The target is a rhodanese domain-containing protein from Pseudomonadota.

Target sequence: MKLIKWLFVLGTLAVLPTVGQAQNKSEAQTEVACGTIDMLGLEALINSKAPFVLIDARTDKYFDGTLIAGAKRLSVESSQADVEKLLPSKDALIVVYCAGVGCPASKMMAGRLIKEGYKNVIDYHHGIREWKANNKPIEKL

Starting minibinder sequence: QKFYFEKGGRRREIRSPREIERELDVEDGDDVTVTINGETMRFENITRQALLKVLYNIAKQLLQ

Computed backbone of the complex, before any changes:
Amino acid sequence: MKLIKWLFVLGTLAVLPTVGQAQNKSEAQTEVACGTIDMLGLEALINSKAPFVLIDARTDKYFDGTLIAGAKRLSVESSQADVEKLLPSKDALIVVYCAGVGCPASKMMAGRLIKEGYKNVIDYHHGIREWKANNKPIEKL
Amino acid sequence: QKFYFEKGGRRREIRSPREIERELDVEDGDDVTVTINGETMRFENITRQALLKVLYNIAKQLLQ
């Protein structure tokens, strides 16, 4: 039943050239699909000792050797295998951040994770720049 | 420990983690604030599922 409906839809869309170009555009535009948490909310979550995964979404080009304390690195350039190794459960609570307000990487990574079936993804939009400016705990690699 | 939830100008005290799962009036895309001992946290354009997960985890540590 679902496979037959999928085939009908695919047959129709094959003429529409939702070809790689349109699909690539859709993936890039998913960066705005998730909600946000502010600095005090993230700090409260960390201090609660509740289980969650904190992700620095900066690519290697923009990474400066510092992390919000407890964060792991994962970006839109990461392989699916690396994503699944760090995030084996689709029900995990996940907070993603990048450098700050002008950095799209966290929303893009959040959008990728949502598309891949992760249900609880949140963006810390003001990122590590705000975290450092307020003297919150960091780790140096 | 005082844990307050606010949406649309309405404030409510949360006394147990169970109230988060059963009683919070939250819909996808809501903007909400939470106050714990005078410190205010903001959540914007968040899904109900993600927000309840965050709040439940925090409340479970603080209200037990």
């Amino acid at each position: 039943m679902k496979l037959i409906k999928w085939l009908f839809v695919l047959g129709t869309l094959a003429v529409l050239p939702t070809v790689g170009q349109a699909q690539n555009k859709s993936e890039a535009q998913t960066e705005v699909a998730c909600g946000t948490i502010d600095m005090l909310g993230l700090e409260a979550l960390i201090n609660s000792k509740a289980p969650f995964v904190l992700i620095d979404a900066r690519t290697d080009k923009y990474f400066d050797g510092t992390l919000i304390a407890g964060a792991k690195r994962l970006s839109v350039e990461s392989s699916q295998a690396d994503v699944e190794k760090l995030l084996p459960s689709k029900d995990a609570l996940i907070v993603v951040y990048c450098a700050g307000v002008g950095c799209p990487a966290s929303k893009m990574m959040a959008g990728r994770l949502i598309k891949e079936g992760y249900k609880n993804v949140i963006d810390y939009h003001h990122g590590i720049r705000e975290w450092k400016a307020n003297n919150k705990p960091i780790e140096k690699l | 420990q005082k844990f307050y939830f606010e949406k649309g100008g309405r404030r409510r005290e949360i006394r147990s983690p169970r109230e988060i799962e059963r009683e919070l009036d939250v819909e996808d895309g809501d903007d909400v604030t939470v106050t714990i001992n005078g410190e205010t946290m903001r959540f914007e354009n968040i899904t109900r599922q993600a927000l309840l997960k965050v709040l439940y985890n925090i409340a479970k540590q603080l209200l037990q």

All the structures and binding effects described here are predicted by computation, and none has been measured.

The first mutant changes the binder's Phe43 to Arg and Gln49 to Leu, and its predicted binding deteriorates sharply. In the starting design Phe43, on strand 4, rests against target Ile37, while Gln49, on helix 2, only grazes target Lys119 and Asn120. The mutant cannot be placed reliably on the target. Putting a charge against a hydrophobic side chain seems the likelier problem, although the changes are not separated. The starting design remains the running best.

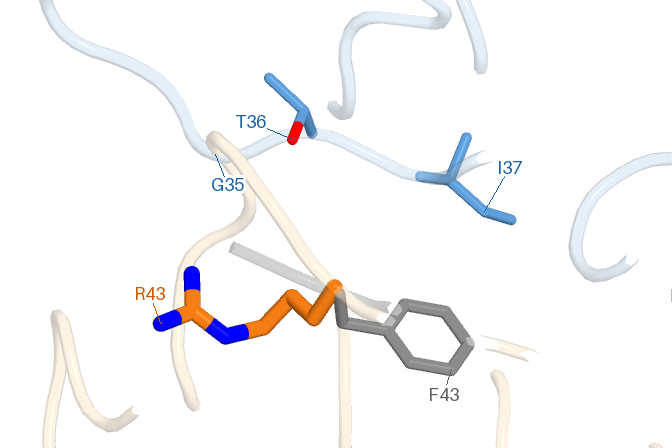
Phe43 to Arg, overlaid on the earlier pose, with the old side chain gray, the new one orange, and target Gly35, Thr36 and Ile37 blue. Each close-up shows one of several predicted models, with close polar atoms joined by dashes; a bond that most other predictions lack is treated as absent in the text.

Here Met41 to Tyr, Phe43 to His and Ile58 to Lys together lower predicted binding a great deal. Met41, on strand 4, originally lies across Leu40, Gly41 and Ala44 of a target helix, and Ile58, on helix 2, meets target Leu45. No dependable pose emerges for the mutant. Each change makes a nonpolar contact more polar, which plausibly raises the cost of burying it.

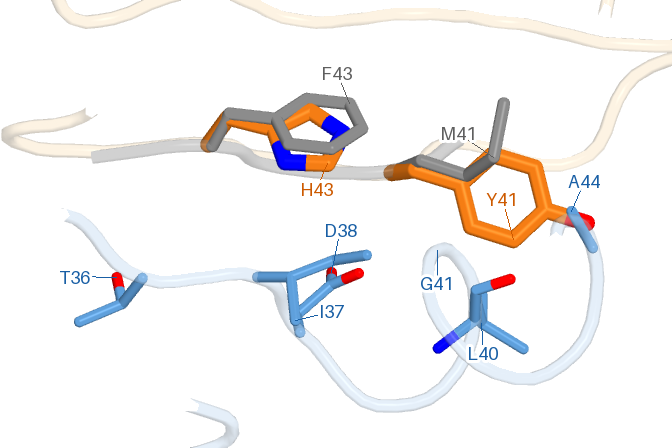
Met41 to Tyr and Phe43 to His, overlaid on the earlier pose beside target Ile37, Leu40, Gly41 and Ala44.

With Arg42 to Gln, Asn45 to Asp and Val54 to Thr, computed binding goes far down. Binder Arg42 and Asn45 pair backbone to backbone with target Asp38 and Gly35, and Val54, on helix 2, touches target Leu93. In principle the new side chains leave those hydrogen bonds available, so the old contacts do not explain why the mutant has no convincing pose.

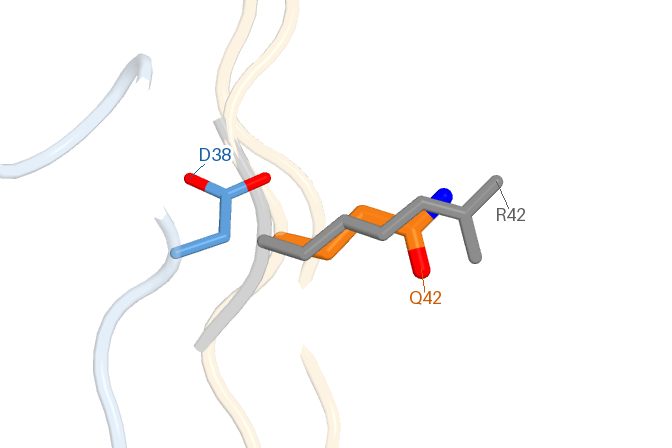
Arg42 to Gln, overlaid on the earlier pose beside target Asp38.

All told, the mutant with Glu44 to Leu, Gln49 to Asp and Ile58 to Leu is predicted to bind far more weakly. Glu44, on strand 4, normally pairs with the backbone of target Thr36, but the mutant's position is too uncertain to read new contacts. Binder Asp49 might be repelled by target Asp91, and leucine might fit differently from isoleucine against target Leu45.

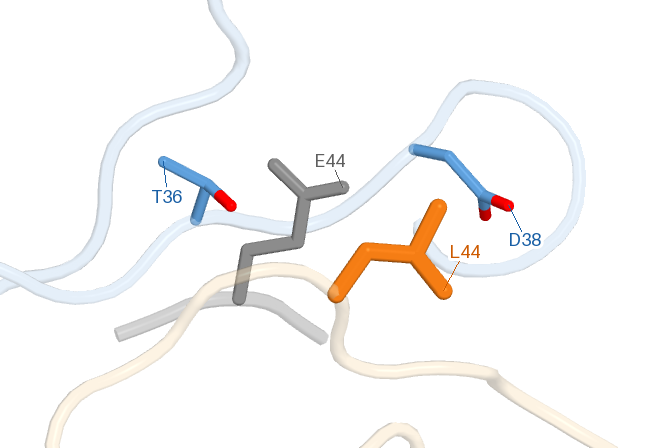
Glu44 to Leu, with target Thr36 and Asp38.

For the mutant carrying Met41 to Leu, Glu44 to His and Ile46 to His, modelled binding deteriorates severely. Ile46, at the end of strand 4, normally sits against target Gly35 and Ile122, where a polar ring may be a poor substitute. Leucine also has less reach than methionine toward the target helix. Without a trustworthy pose, both explanations are conjecture.

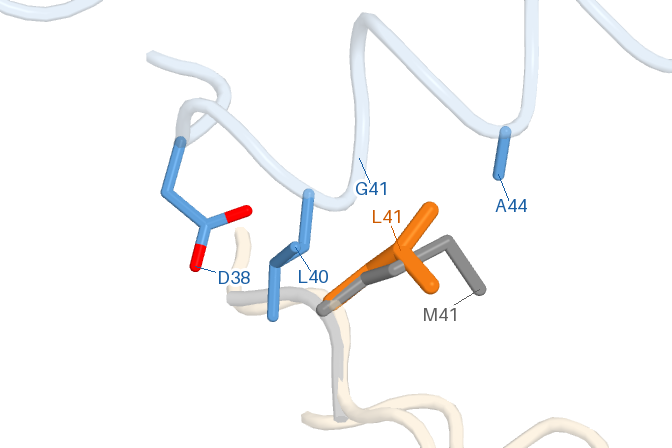
Met41 to Leu, overlaid on the earlier pose beside target Leu40, Gly41 and Ala44.

Changing Met41 to Lys, Asn45 to Tyr and Val54 to Met greatly lowers predicted binding. The complex has no well-defined arrangement. Lysine would bring a charge to the nonpolar patch of target Leu40, Gly41 and Ala44, and the other changes would add bulk beside target Gly35 and Leu93. Any of these could contribute.

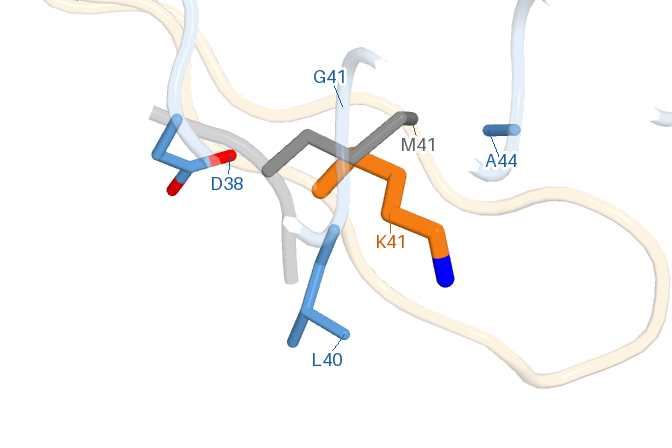
Met41 to Lys, with target Asp38, Leu40, Gly41 and Ala44.

With Glu44 to Lys and Lys53 to Met, predicted binding goes up. Lys44 keeps the backbone pairing with target Thr36, and its positive charge may suit nearby target Asp38. On helix 2, Met53 gives up the lysine's hydrogen bond to the backbone of target Asp91 but still lies against target Leu93 and Asn120, perhaps more comfortably without a charge. The credit cannot be divided, and both changes enter the running best.

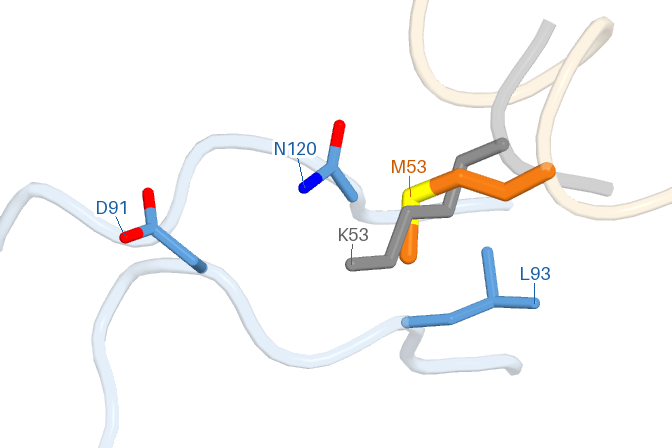
Lys53 to Met, with target Asp91, Leu93 and Asn120.

The Asn57 to Arg mutant is expected to bind the target more strongly. At this position on helix 2, asparagine touches only target Ala50. Arginine keeps that contact, extends to target Leu45 and Leu93, and donates a hydrogen bond to the backbone of target Pro51. Its long aliphatic stem and polar tip appear to suit a hydrophobic surface edged by a carbonyl. Arg57 joins the running best.

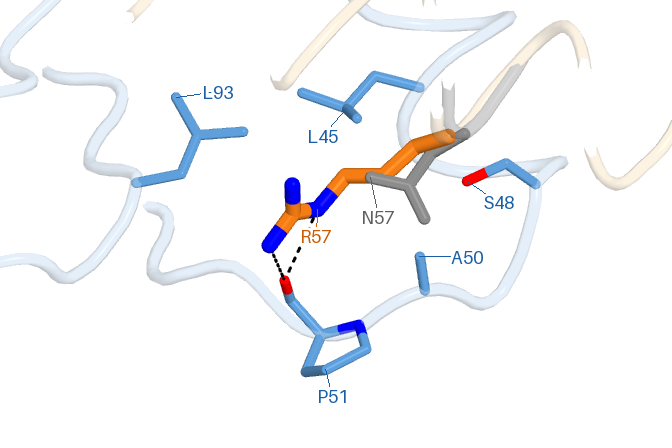
Asn57 to Arg, with target Leu45, Ala50, Pro51 and Leu93.

For the Ile20 to Val mutant, predicted binding deteriorates. This position is on binder helix 1, and neither side chain makes lasting contact with the target, so the interface offers no explanation. An effect on the binder's own packing is possible. The change is not kept.

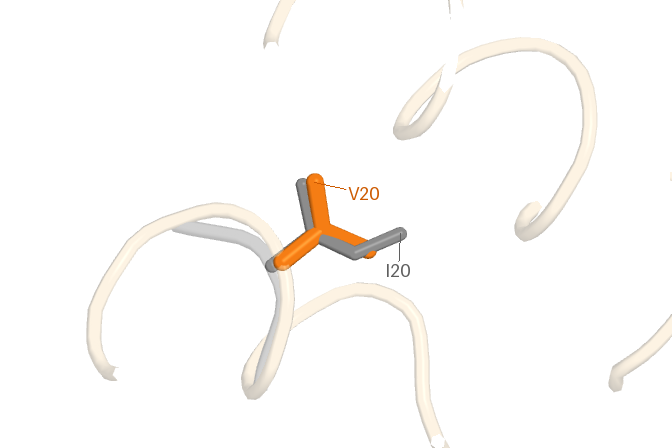
Ile20 to Val, with no target residue near enough to be drawn.

Here Met41 to Tyr, Phe43 to Ile and Gln61 to Ser lower computed binding steeply. The partners stay the same: Tyr41 meets target Leu40, Gly41 and Ala44, Ile43 meets target Ile37, and Ser61, on helix 2, meets target Ser48. The loss may therefore lie in how closely the surfaces fit, since touching the same residues does not guarantee matching their shape.

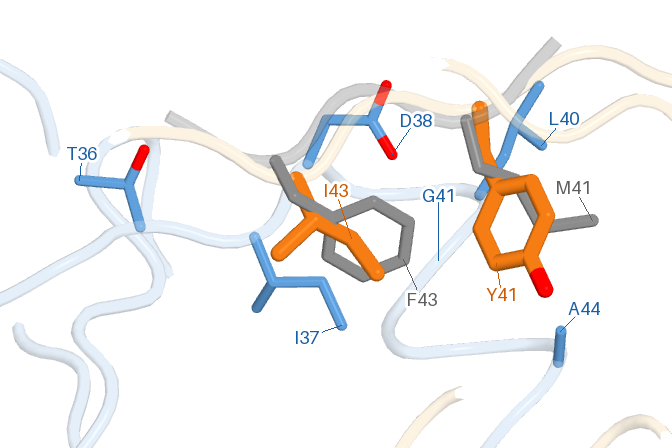
Met41 to Tyr and Phe43 to Ile, with target Ile37, Leu40, Gly41 and Ala44.

With Arg42 to Tyr, Phe43 to Leu and binder Ala50 to Glu, predicted binding goes down a long way. The binder adopts a different pose. Tyr42 lies on target Ala33, Cys34 and Gly35 instead of pairing with target Asp38, and Leu43 leaves target Ile37 to brush target Leu93, Asn120 and Ile122. Glu50 has no stable partner, whereas the alanine sat against target Asn120 and Ile122. A larger, charged residue may not fit there, which could help displace the binder.

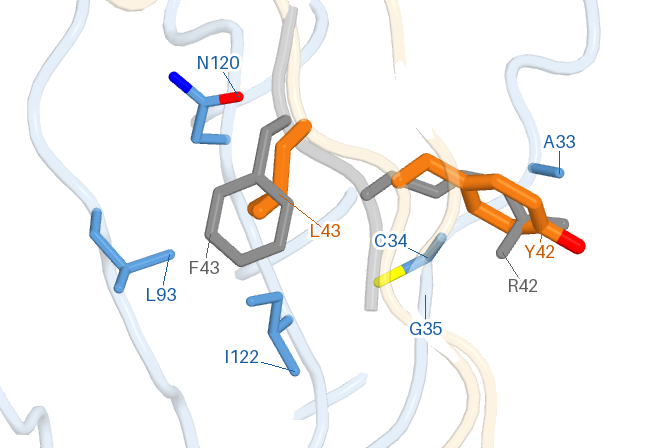
Arg42 to Tyr and Phe43 to Leu, with the old binder overlaid on the new pose near target Ala33, Cys34, Gly35, Leu93, Asn120 and Ile122.

Taken together, Met41 to Phe, Lys44 to Tyr and Gln49 to Ile give a mutant predicted to bind much more weakly. In the running best, these positions meet the target's helix, Thr36 and Asn120 respectively. The mutant has no credible pose to compare, though a rigid ring at 41 and the lost charge at 44 are reasonable suspects.

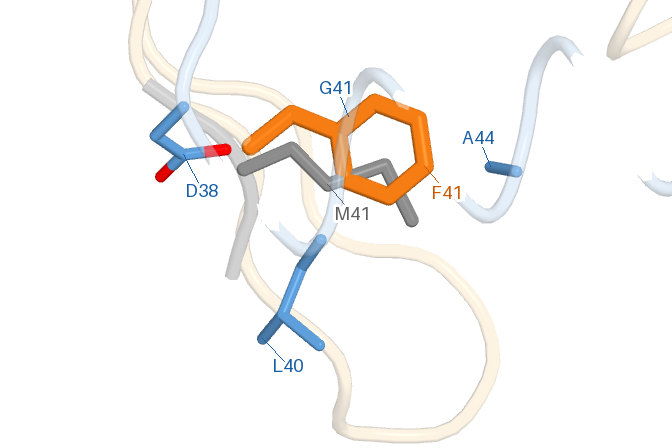
Met41 to Phe, overlaid on the earlier pose beside target Leu40, Gly41 and Ala44.

For the mutant with Glu39 to Tyr, Met41 to Leu and Asn45 to Pro, all on strand 4, modelled binding deteriorates heavily. Tyr39 settles on target Leu40 and Ala44, where glutamate only skimmed Leu40, but Leu41 retains just target Gly41. Pro45 moves to target Ala33 and Cys34 as the pose shifts. Binder Lys44 now pairs with target Gly35, Arg42 loses its hydrogen bonds to target Asp38, and Phe43 trades target Ile37 for Ile122. Proline has no amide hydrogen and fits poorly in a paired strand, so it may drive this slip in register.

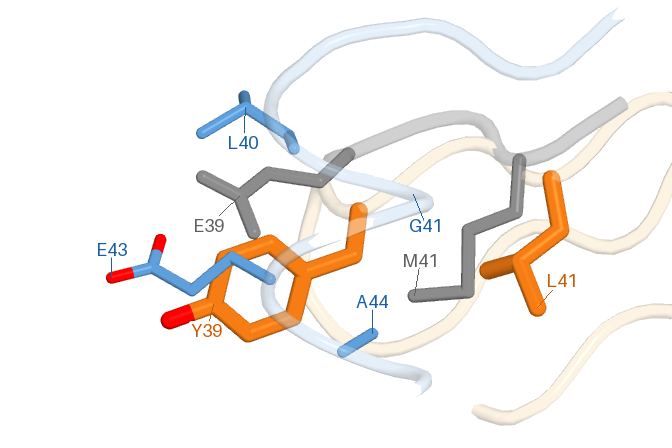
Met41 to Leu and Glu39 to Tyr, with the old binder overlaid on the new pose near target Leu40, Gly41, Glu43 and Ala44.

Here Phe3 to Leu, Gln49 to Arg and Val54 to Thr raise predicted binding. Arg49 exchanges contact with target Asn120 for a salt bridge to target Asp91 and contact with target Lys119. Thr54, similar in shape to valine, stays on target Leu93, and position 3, on strand 1, remains out of contact. Elsewhere, binder Ile36 gains target Ala44, Met41 trades target Leu40 for Leu45, and Arg57 lets go of target Leu45 and Ala50. The salt bridge is an attractive explanation, but it is not isolated. All three changes enter the running best, so Thr54 is tolerated here despite its part in an earlier loss.

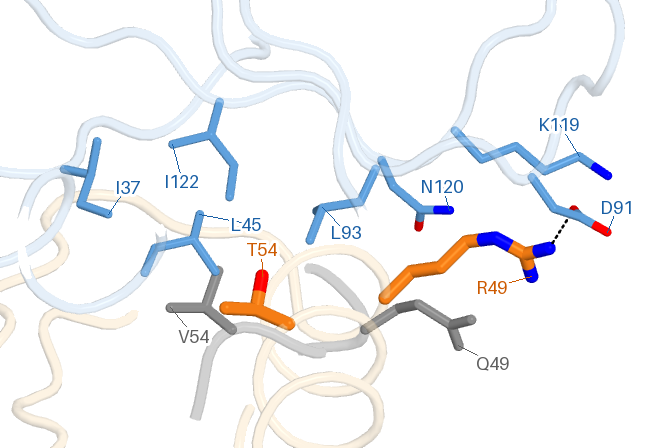
Val54 to Thr and Gln49 to Arg, with target Asp91, Leu93, Lys119 and Asn120.

With Phe5 to Tyr, Ile20 to Val and Arg49 back to Gln, computed binding goes up. Gln49 forfeits the salt bridge but stays against target Lys119 and hydrogen bonds to target Asn120. Binder Glu39 also gains contact with target Ala44 and a hydrogen bond to target Asn47. Position 5, on strand 1, and position 20 have no persistent target contact before or after. The salt bridge is evidently dispensable, and the contacts do not show whether Val20, unfavorable alone, now helps or is merely outweighed. This mutant becomes the running best.

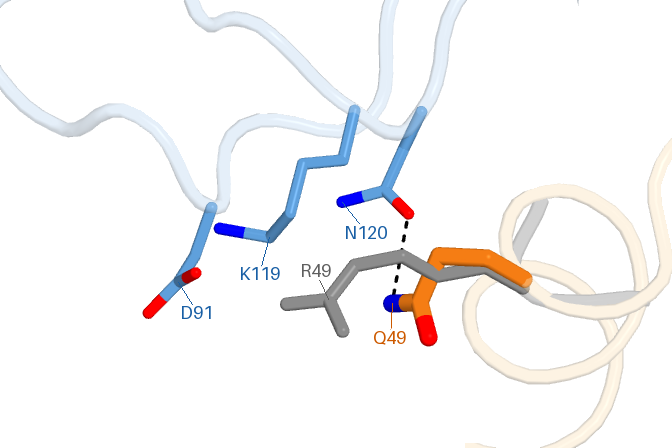
Arg49 to Gln, with target Asp91, Lys119 and Asn120.

All told, the mutant with Met41 to Phe and Thr54 to Ile is expected to bind far more weakly. Phe41 keeps target Gly41 and Ala44 but touches target Leu40 in place of Leu45, while Ile54 remains on target Leu93. Helix 2 picks up contacts with target Ser48, Ala50 and Asn120, yet binder Glu39 loses target Ala44 and Asn47, and Arg42 no longer rests against target Asp38. The added bulk may ease strand 4 away from the target helix.

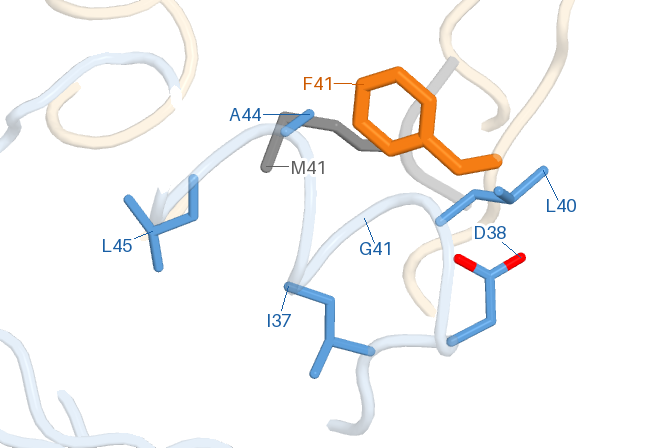
Met41 to Phe, with target Leu40, Gly41, Ala44 and Leu45.

For the Thr47 to Tyr mutant, predicted binding deteriorates sharply. Thr47, in the binder loop between strand 4 and helix 2, scarcely reaches target Ala33 and Lys119, whereas tyrosine lies against target Ala33 and Cys34. That fuller contact does not explain the loss, though the loop may need threonine to hold its shape. The running best is unchanged.

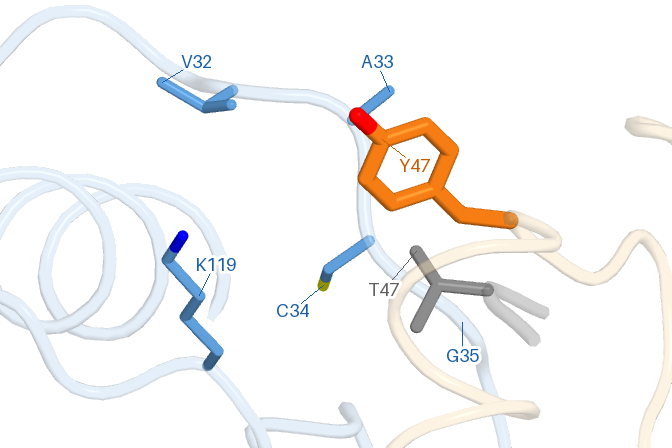
Thr47 to Tyr, with target Ala33, Cys34 and Lys119.

The best design overall is the one reached through Phe5 to Tyr, Ile20 to Val and the return to Gln49. It differs from the start by Leu3, Tyr5, Val20, Lys44, Met53, Thr54 and Arg57, and is predicted to bind far better, with a confidently modelled interface.

Final sequence: QKLYYEKGGRRREIRSPREVERELDVEDGDDVTVTINGETMRFKNITRQALLMTLYRIAKQLLQ

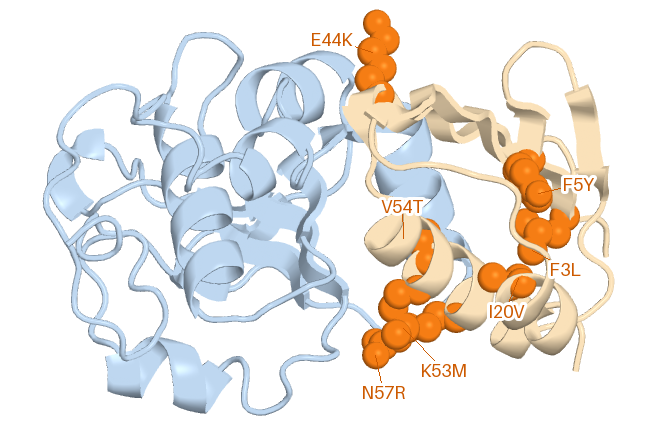
The whole final complex, with the target pale blue, the binder pale orange, and side chains that differ from the start as orange spheres.

The predictions favor a binder whose strand 4 pairs with the target backbone, joining positions 42, 44 and 45 to target Asp38, Thr36 and Gly35. Arginine, lysine and asparagine serve there in the best design. Nonpolar side chains support the pairing: flexible Met41 on target Gly41, Ala44 and Leu45, aromatic Phe43 on target Ile37, and branched Ile46 on target Gly35 and Ile122.

On helix 2, they favor small Ala50 against target Asn120 and Ile122, uncharged Met53 and compact Thr54 on target Leu93, and Ile58 on target Leu45. Arg57, long enough to reach the backbone of target Pro51, is the only gain traced to a single change. At the rim, polar Glu39 and Gln49 hydrogen bond to target Asn47 and Asn120.

The predictions argue against tyrosine at binder position 47 and, less directly, against proline in the paired strand, polar or charged replacements at 46, 50 and 58, and extra bulk at 54. Every mutant that replaces Met41 or Phe43 is predicted to bind far worse, and although those changes never come alone, both residues are best kept.